# Side-chain replacements in a nanobody against an ATP-binding protein

The starting design is a nanobody modelled against an ATP-binding protein, lying across several helices and neighbouring loops. All structures and outcomes here are model-based predictions, with no experimental testing behind them.

Target sequence: MAERAAPVERQFGDMRVPVLVVTAGLPGSGKSTIAGIVAARLGAAVISVDPIEAAILRAGIDDDQPTGLAAYLVAETMSEHVLLAGHSVIVDAVNAVEPARLQWKALAERCGVKLRVIETVCSDEELHGERLSHRTGVIAAYAVEQSIEDYAEWTGSCASLPRVTLDTSRPLGENVNAAHAFLEG

Starting nanobody: QVQLVESGGGLVQAGGSLRLSCAASGRTDSILVQGWFRQAPGKEREIVGAIDLFIGRTYYADSVRGRVTISRDYAQNTVYLQMNSLKPEDTAVYYCAAARRSLGLRVPRAEDYDYWGQGTQVTVSS

Folding the sequences together gives this model.
């Protein structure tokens, strides 16, 4: 009885071309949960900005330095390497204002890949507050203090970026289905 | 160098609203934070709020939290201070300021700022 070798072919979601996915939304809006599920579907790496900033602080860099900017720049560098190696990546970040949002457009253009934005909101204010109260760590404590006004509308140059908005007060399955449909379209 | 010009000050009744503008010109690519300070007669200059220009983190003094919003028009290099529910104790000269360094996670202080405007008067009548 002969055992034949099966071809080994690397699956990268349903597409061979990598995609850059970024999240957007306030802390506590469900970004990381959605990012993790989407990453599993795509076989994508997850690069989260908040843990990078936390690591910078743990290295003894004072909290009066531009640690937020540094974390976004590290995430961009890591994402570029992943994309150029042929793998999809999800950047888990707030992306509150235009310069941060356009950073990813520039990266996608430079790498020749599609950009997809998954925005999360939590329209149930009590649920949102509960989620925020359960966050831990230095960056999580800072995130609890941010106001809803810290997050800009999607206007100007970033208005045309391909984006889906998921309300995470709704059932998870509904949001996951919407995210998958958005990424396949 | 960076030049900052405030506008939008004036007289307003208590409970009213006012929007201040701060237009930046010059080497504006070198600034990472813009903020608003105020100084009432006989008092020290105090922060009102600030915004990190890249990631959009905002800071507000407790005395104004919930009543003010800082925003930026990136195309016009202009930062706005929207003030609502104004009180007589908000009467002050309001200064725009900018810093070449992000201030991270701590509350910004006046000595952290490199550039200052000339100020605009806000007067809230009772």
């Amino acid at each position: 009885m002969a055992e034949r070798a099966a071809p080994v072919e690397r699956q990268f979601g349903d597409m061979r071309v990598p995609v850059l996915v970024v999240t957007a939304g306030l802390p506590g809006s469900g970004k990381s949960t959605i990012a993790g599920i989407v990453a599993a579907r795509l076989g994508a790496a997850v690069i989260s900005v908040d843990p990078i900033e936390a690591a910078i602080l743990r290295a003894g860099i004072d909290d009066d330095q531009p640690t937020g900017l540094a974390a976004y720049l590290v995430a961009e560098t890591m994402s570029e390497h992943v994309l150029l190696a042929g793998h999809s990546v999800i950047v888990d970040a707030v992306n509150a204002v235009e310069p941060a949002r356009l950073q990813w457009k520039a990266l996608a253009e430079r790498c020749g890949v599609k950009l997809r934005v998954i925005e999360t909101v939590c329209s149930d204010e009590e649920l949102h507050g509960e989620r925020l109260s359960h966050r831990t760590g230095v960056i999580a404590a800072y995130a609890v203090e941010q106001s809803i006004e810290d997050y800009a509308e999607w206007t100007g140059s970033c208005a045309s970026l391909p984006r889906v908005t998921l309300d995470t007060s709704r059932p998870l399955g509904e949001n996951v289905n919407a995210a998958h449909a958005f990424l396949e379209g | 160098q960076v030049q900052l010009v405030e506008s939008g000050g004036g007289l307003v009744q208590a409970g009213g609203s006012l929007r201040l503008s701060c237009a930046a010109s010059g080497r504006t690519d070198s600034i990472l934070v813009q903020g608003w300070f105020r100084q009432a007669p006989g008092k020290e200059r105090e922060i009102v709020g600030a915004i990190d220009l890249f990631i959009g983190r905002t800071y507000y003094a407790d005395s104004v939290r919930g009543r003010v919003t800082i925003s930026r028009d990136y195309a016009q290099n202009t930062v706005y201070l929207q003030m609502n529910s104004l009180k007589p104790e908000d009467t002050a000269v309001y200064y725009c300021a900018a810093a070449r360094r992000s201030l991270g996670l701590r509350v910004p202080r006046a000595e952290d700022y490199d550039y200052w405007g000339q100020g605009t008067q806000v007067t809230v009548s009772s």

Numbering is sequential along each chain, not by an antibody scheme.

In the nanobody's CDR2, Phe54 and Ile55 rest on target helices around Leu69, Tyr72 and Ala100, while Arg57 forms a salt bridge with target Glu53. Framework Tyr74 leans on target Val97 and Pro99. CDR3 runs along the target loop from Asp63 to Pro66.

Each mutant is compared with the parent sequence, meaning the best design so far. Replacements are always in the nanobody.

## Asp52Glu

Q: Asp52, in CDR2, has no steady contact with the target. What is the verdict on Asp52Glu?

A: Beneficial, by prediction, and this mutant becomes the parent sequence. Glutamate keeps the charge and adds a methylene, but makes no steady contact either, so the contacts do not explain the gain.

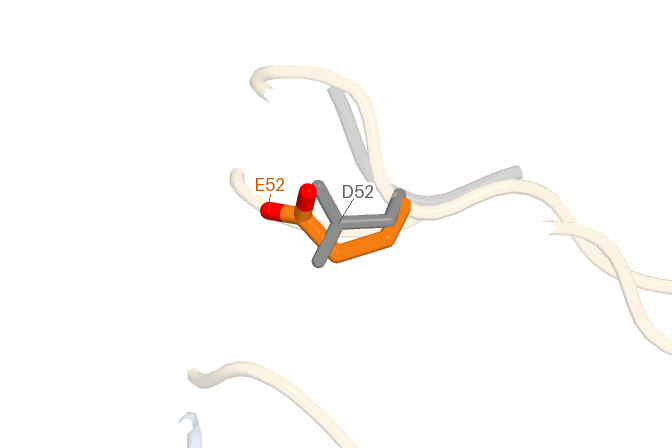
Asp52Glu, with the old side chain gray and the new one orange; target residues, blue in these close-ups, are too distant to appear. Throughout, dashed lines are the polar contacts of just the one model drawn; some don't hold up in repeat predictions, and the text doesn't count them.

## Phe54Leu and Pro108Ser

Q: Phe54 nestles against target Leu69, Tyr72, Pro99, Ala100 and Gln103, with a backbone hydrogen bond to Ala100. Pro108, in CDR3, has no steady partner. Would adopting Phe54Leu with Pro108Ser improve predicted binding?

A: No, it is a large setback. The mutant cannot be placed reliably on the target. Losing the aromatic ring is a plausible cause, but this pair cannot separate the two replacements.

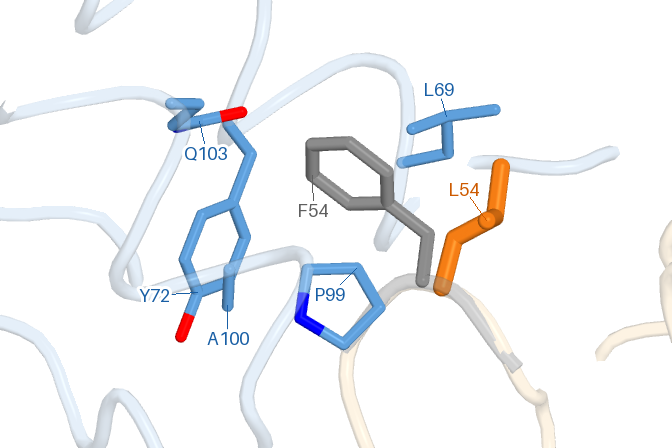
Phe54Leu beside target Leu69, Tyr72, Pro99, Ala100 and Gln103.

## Phe54Leu

Q: Phe54 spans the target's Leu69 and Ala100 helices. How does Phe54Leu rate on its own?

A: Very harmful, most likely, and again the modelled placement is uncertain. This replacement alone is enough to do the damage. Leucine is hydrophobic too, but probably cannot cover the surface that a broad, flat ring does.

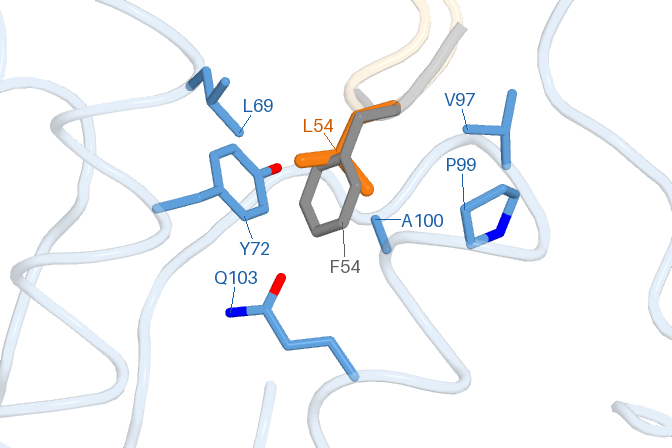
Phe54Leu among target Leu69, Tyr72, Val97, Pro99, Ala100 and Gln103.

## Thr58Ile and Leu105Glu

Q: CDR2's Thr58 touches and hydrogen-bonds to target Asp150. CDR3's Leu105 lies against target Leu57 and Tyr142, with a backbone hydrogen bond to Asp63. After Thr58Ile and Leu105Glu, does the nanobody bind more or less avidly?

A: Much less avidly, the prediction suggests. Ile58 still meets Asp150 but has no hydroxyl for the hydrogen bond, and Glu105 holds no steady contact. A carboxylate probably suits neither leucine's hydrophobic partners nor the acidic loop nearby, though either replacement could be responsible.

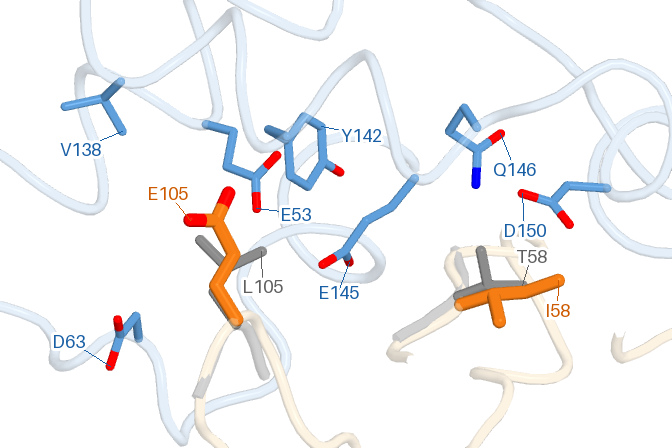
Leu105Glu and Thr58Ile with nearby target residues, including Asp63, Tyr142 and Asp150.

## Phe54Leu and Ser102Arg

Q: Phe54 sits in the helical patch, and CDR3's Ser102 rests on target Pro66. What is the verdict on Phe54Leu with Ser102Arg?

A: Strongly detrimental in the model, with no dependable binding position. Arginine might complement the acidic target loop, but it does not rescue Phe54Leu, and its own effect remains unknown.

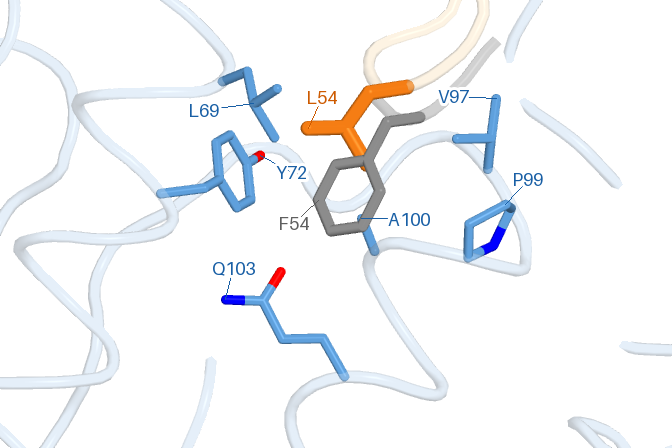
Phe54Leu and the target patch around Leu69, Tyr72, Pro99 and Ala100.

## Leu103Phe and Arg106Ile

Q: In CDR3, Leu103 grazes target Asp63 and Asp64, while Arg106 lies against both and forms a salt bridge with Asp64. Would switching to Leu103Phe with Arg106Ile improve predicted binding?

A: No, it is a setback. Phe103 only brushes target Asp64, Gln65 and Pro66. Ile106 still touches Asp64 but cannot pair with its charge. The lost salt bridge is the likely cost, although neither replacement is tried alone.

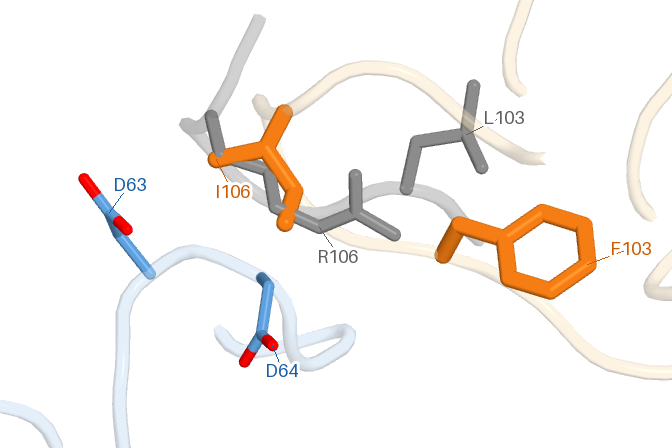
Arg106Ile and Leu103Phe near target Asp63 and Asp64.

## Phe54Val and Ile55Phe

Q: Beside Phe54 and its helical patch, Ile55 contacts target Gly68 and Tyr72. How do Phe54Val and Ile55Phe rate together?

A: Very harmful, most likely, as the model finds no convincing way to seat this mutant. Valine covers even less surface than leucine, and a ring one position along apparently cannot substitute. Phe55 could also be too bulky in its own right.

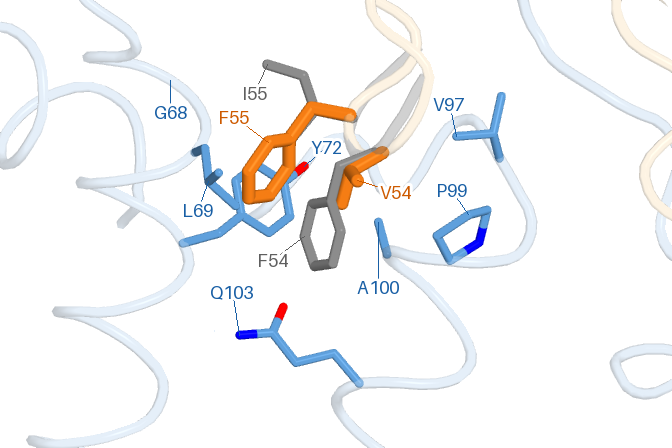
Phe54Val and Ile55Phe, laid onto the parent's pose, near target Gly68, Leu69, Tyr72 and Ala100.

## Pro108Ser

Q: Pro108 has no lasting contact with the target. After Pro108Ser alone, is binding more or less avid?

A: Much less avid, by prediction, despite new contacts. Ser108 hydrogen-bonds to the backbone of target Tyr142 and touches Val144, while nanobody Ile47, Arg57 and Thr58 pick up target Val144, Gln146 and Ser147, respectively. However, nanobody Leu105 loses its backbone bond to Asp63, and Thr69 leaves target Glu149. In this parent, proline may hold CDR3 in a useful shape.

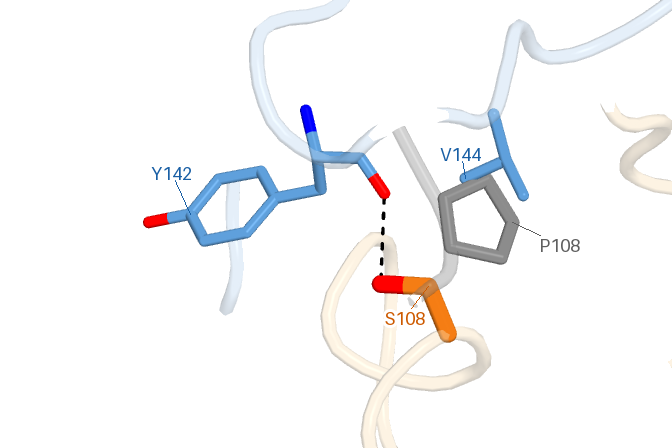
Pro108Ser beside target Tyr142 and Val144.

## Gly56Ser

Q: Gly56, in CDR2, lightly brushes target Val97, Gln146 and Asp150. What is the verdict on Gly56Ser?

A: Strongly detrimental, according to the model, which leaves the nanobody's position unresolved. There may be no room for a side chain, or the turn carrying Phe54 and Ile55 may need backbone angles that glycine adopts most easily.

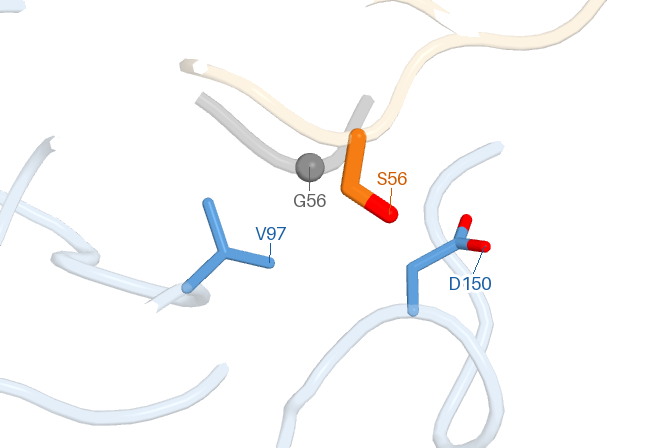
Gly56Ser near target Val97 and Asp150.

## Phe54Leu and Ile55Thr

Q: Phe54 and Ile55 share target Tyr72 and together cover the surface from Gly68 to Ala100. Would Phe54Leu with Ile55Thr improve on the parent's predicted binding?

A: No, it is a large setback, with no trustworthy docking arrangement. Both side chains lose hydrophobic surface, but Phe54Leu already does this much harm alone, so little can be concluded about threonine.

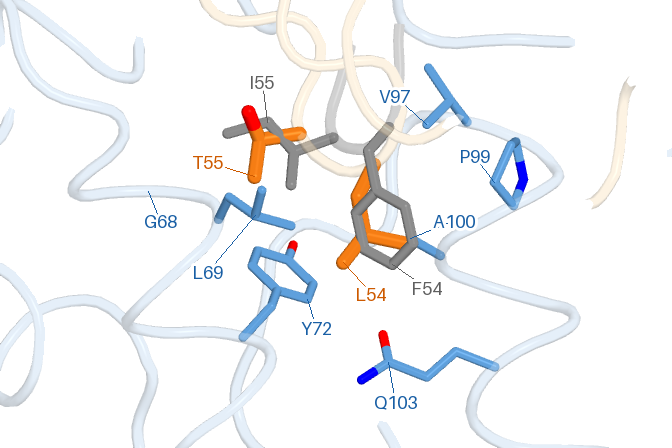
Phe54Leu and Ile55Thr facing target Gly68, Leu69, Tyr72, Pro99 and Ala100.

## Tyr59Gly

Q: Tyr59, in CDR2, makes only glancing contact with target Glu145. How does Tyr59Gly rate?

A: Harmful, most likely. Gly59 has no steady partner and the modelled nanobody shifts, breaking hydrogen bonds from its Tyr60 to target Asp150 and from its Leu105 to target Asp63. The tyrosine probably supports the surrounding structure more than it grips the target.

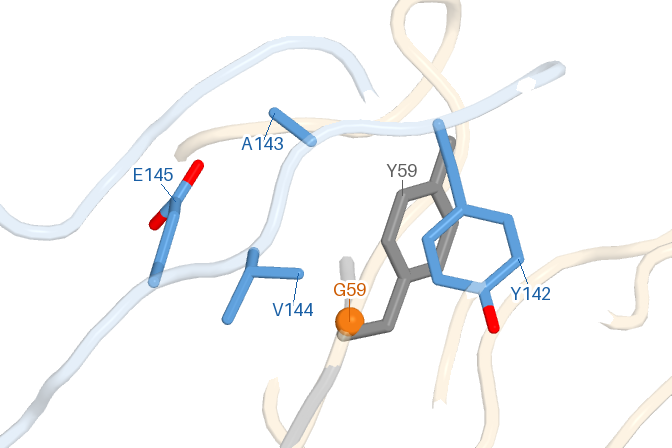
Tyr59Gly alongside target Tyr142, Ala143, Val144 and Glu145.

## Phe54Arg

Q: Phe54's partners, including target Leu69, Tyr72 and Pro99, are largely nonpolar. After Phe54Arg, does the nanobody bind more or less avidly?

A: Far less avidly, it is predicted, and no credible placement emerges. Arginine is large, but flexible and charged. Taken with the leucine and valine mutants, this suggests that the site needs a ring's shape as well as hydrophobicity.

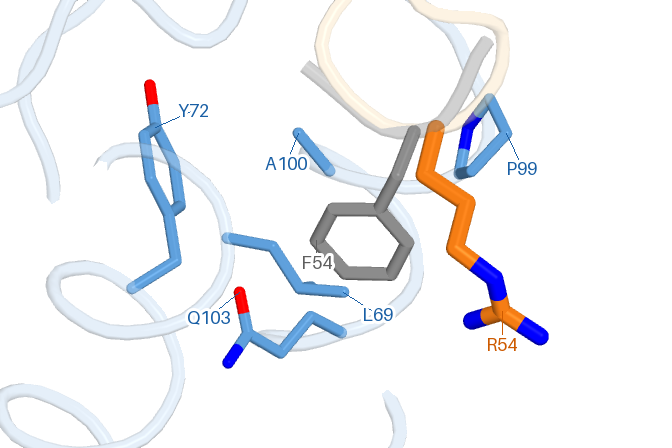
Phe54Arg, laid onto the parent's pose, among target Leu69, Tyr72, Pro99, Ala100 and Gln103.

## Leu32Ile and Val107Ile

Q: Neither Leu32 in CDR1 nor Val107 in CDR3 steadily touches the target. What is the verdict on Leu32Ile with Val107Ile?

A: Beneficial, by prediction, and both are carried into the new parent sequence. The nanobody shifts: Ile32 grazes target Leu69, and Ile107 settles against target Asp64 with a backbone-to-backbone hydrogen bond. Leu105 now meets target Pro66, and Arg106 gains a salt bridge with target Asp62. Meanwhile, Thr58 and Tyr60 give up their hydrogen bonds to target Asp150.

A closer fit along the acidic loop seems to outweigh that loss, though neither replacement can claim the credit alone.

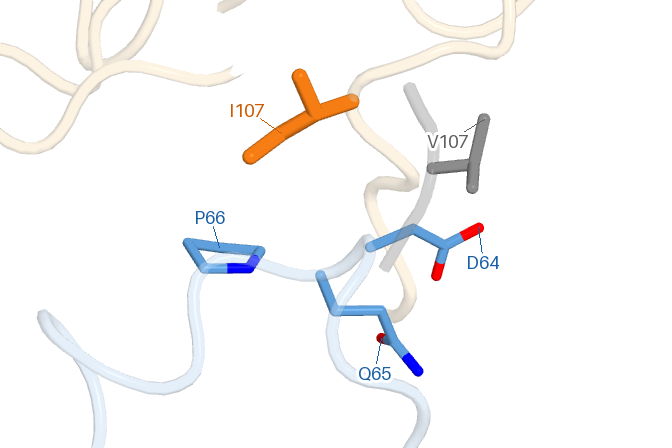
Val107Ile, with the old nanobody laid onto the new pose, beside target Asp64, Gln65 and Pro66.

## Ile55Thr and Pro108Ser

Q: Ile55 rests on target Gly68 and Tyr72, and Pro108 now lies against target Asp64. Would adopting Ile55Thr with Pro108Ser improve predicted binding?

A: No, it is a large setback. Thr55 keeps only Gly68, and Ser108 has no steady contact. As the nanobody moves, Ser102 gains target Gln65, but Phe54 loses its backbone bond to Ala100, Leu105 leaves Pro66, and Arg106 no longer lies against Asp62. Both CDR2 and CDR3 appear to loosen.

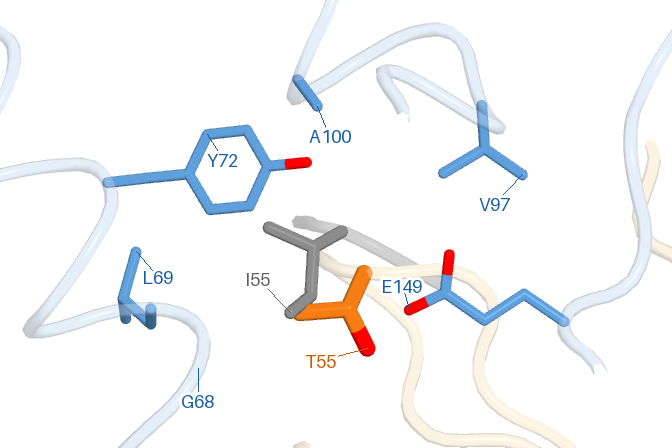
Ile55Thr with surrounding target residues, including Gly68, Leu69 and Tyr72.

## Arg101Pro and Pro108Ser

Q: In CDR3, Arg101 just reaches target Leu73, and Pro108 contacts target Asp64. How does Arg101Pro with Pro108Ser rate?

A: Neutral, most likely, so the parent sequence stays. Pro101 makes no steady contact, while Ser108 hydrogen-bonds to Asp64 through both backbone and side chain. Ile107 adds a backbone bond to Asp64, and Ile32 presses on target Leu69. Against this, Arg106 loses its Asp64 salt bridge and Gln65 contact, and Leu105 leaves Pro66. The modelled gains and losses may cancel, so Ser108 is tolerable in some settings.

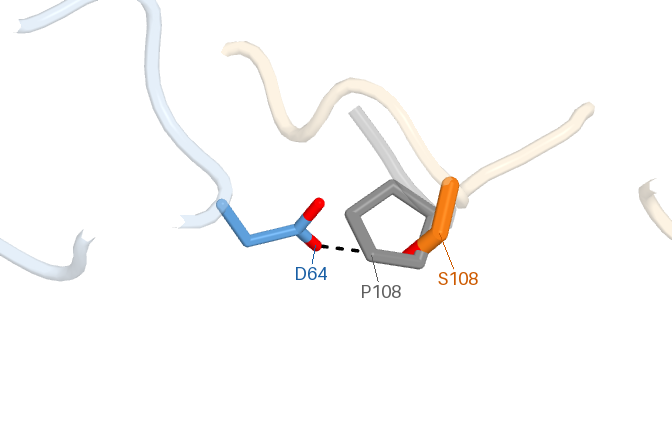
Pro108Ser next to target Asp64.

## Ile55Thr and Arg101Pro

Q: Ile55 contacts target Gly68 and Tyr72, and Arg101 skims target Leu73. After Ile55Thr and Arg101Pro, is binding more or less avid?

A: Apparently neither; predicted binding looks unchanged, and the parent sequence stays. Thr55, branched like isoleucine, keeps both partners, while Pro101 has none. Ile32 gains target Pro66 and Leu69, Glu52 reaches Pro66, and Leu105 loses it. Both neutral mutants contain Pro101, which might offset its companions by stiffening CDR3, but it is never tried alone.

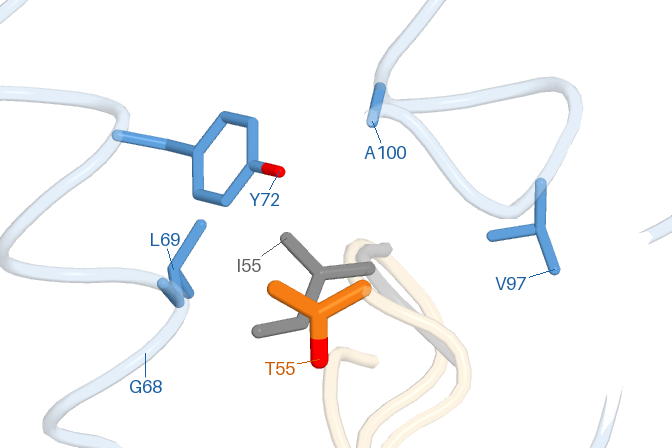
Ile55Thr near target Gly68, Leu69, Tyr72, Val97 and Ala100.

## What this target wants from a binder

The best design carries Leu32Ile, Asp52Glu and Val107Ile. It is predicted to bind far better than the starting nanobody, with a confidently modelled interface.

Final nanobody: QVQLVESGGGLVQAGGSLRLSCAASGRTDSIIVQGWFRQAPGKEREIVGAIELFIGRTYYADSVRGRVTISRDYAQNTVYLQMNSLKPEDTAVYYCAAARRSLGLRIPRAEDYDYWGQGTQVTVSS

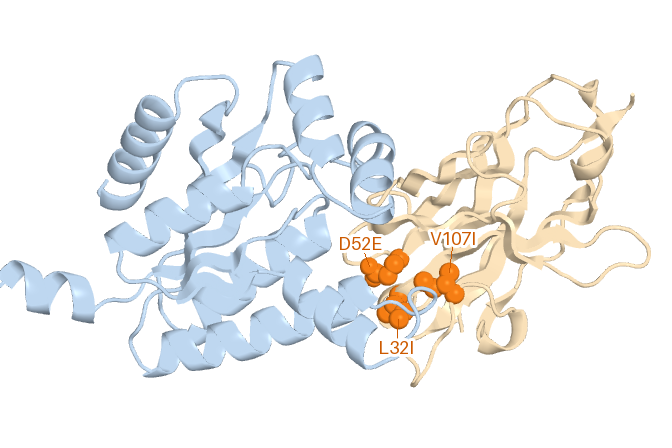
The final complex, with the target pale blue, the nanobody pale orange and the side chains that differ from the start as orange spheres.

On the helical patch, the predictions favor phenylalanine at nanobody position 54, against target Leu69, Pro99, Ala100 and Gln103. Next to it they favor a branched side chain at 55, over target Gly68 and Tyr72, and glycine at 56. Nanobody Arg57 pairs with target Glu53 and Tyr74 covers target Val97 and Pro99, though neither is varied.

Along the acidic loop, they favor positive charge at 106 for target Asp62 and Asp64, flanked by hydrophobic Leu105 on Pro66 and Ile107 on Asp64, with proline the safer choice at 108. Glu52 and Ile32 are retained despite little direct contact, while the hydrogen bonds to target Asp150 appear expendable when this loop is well engaged.

The predictions argue against aliphatic or charged replacements for Phe54, serine at 56 and glycine at 59. More tentatively, since these come from paired replacements, they discourage an acid at 105 and the loss of charge at 106.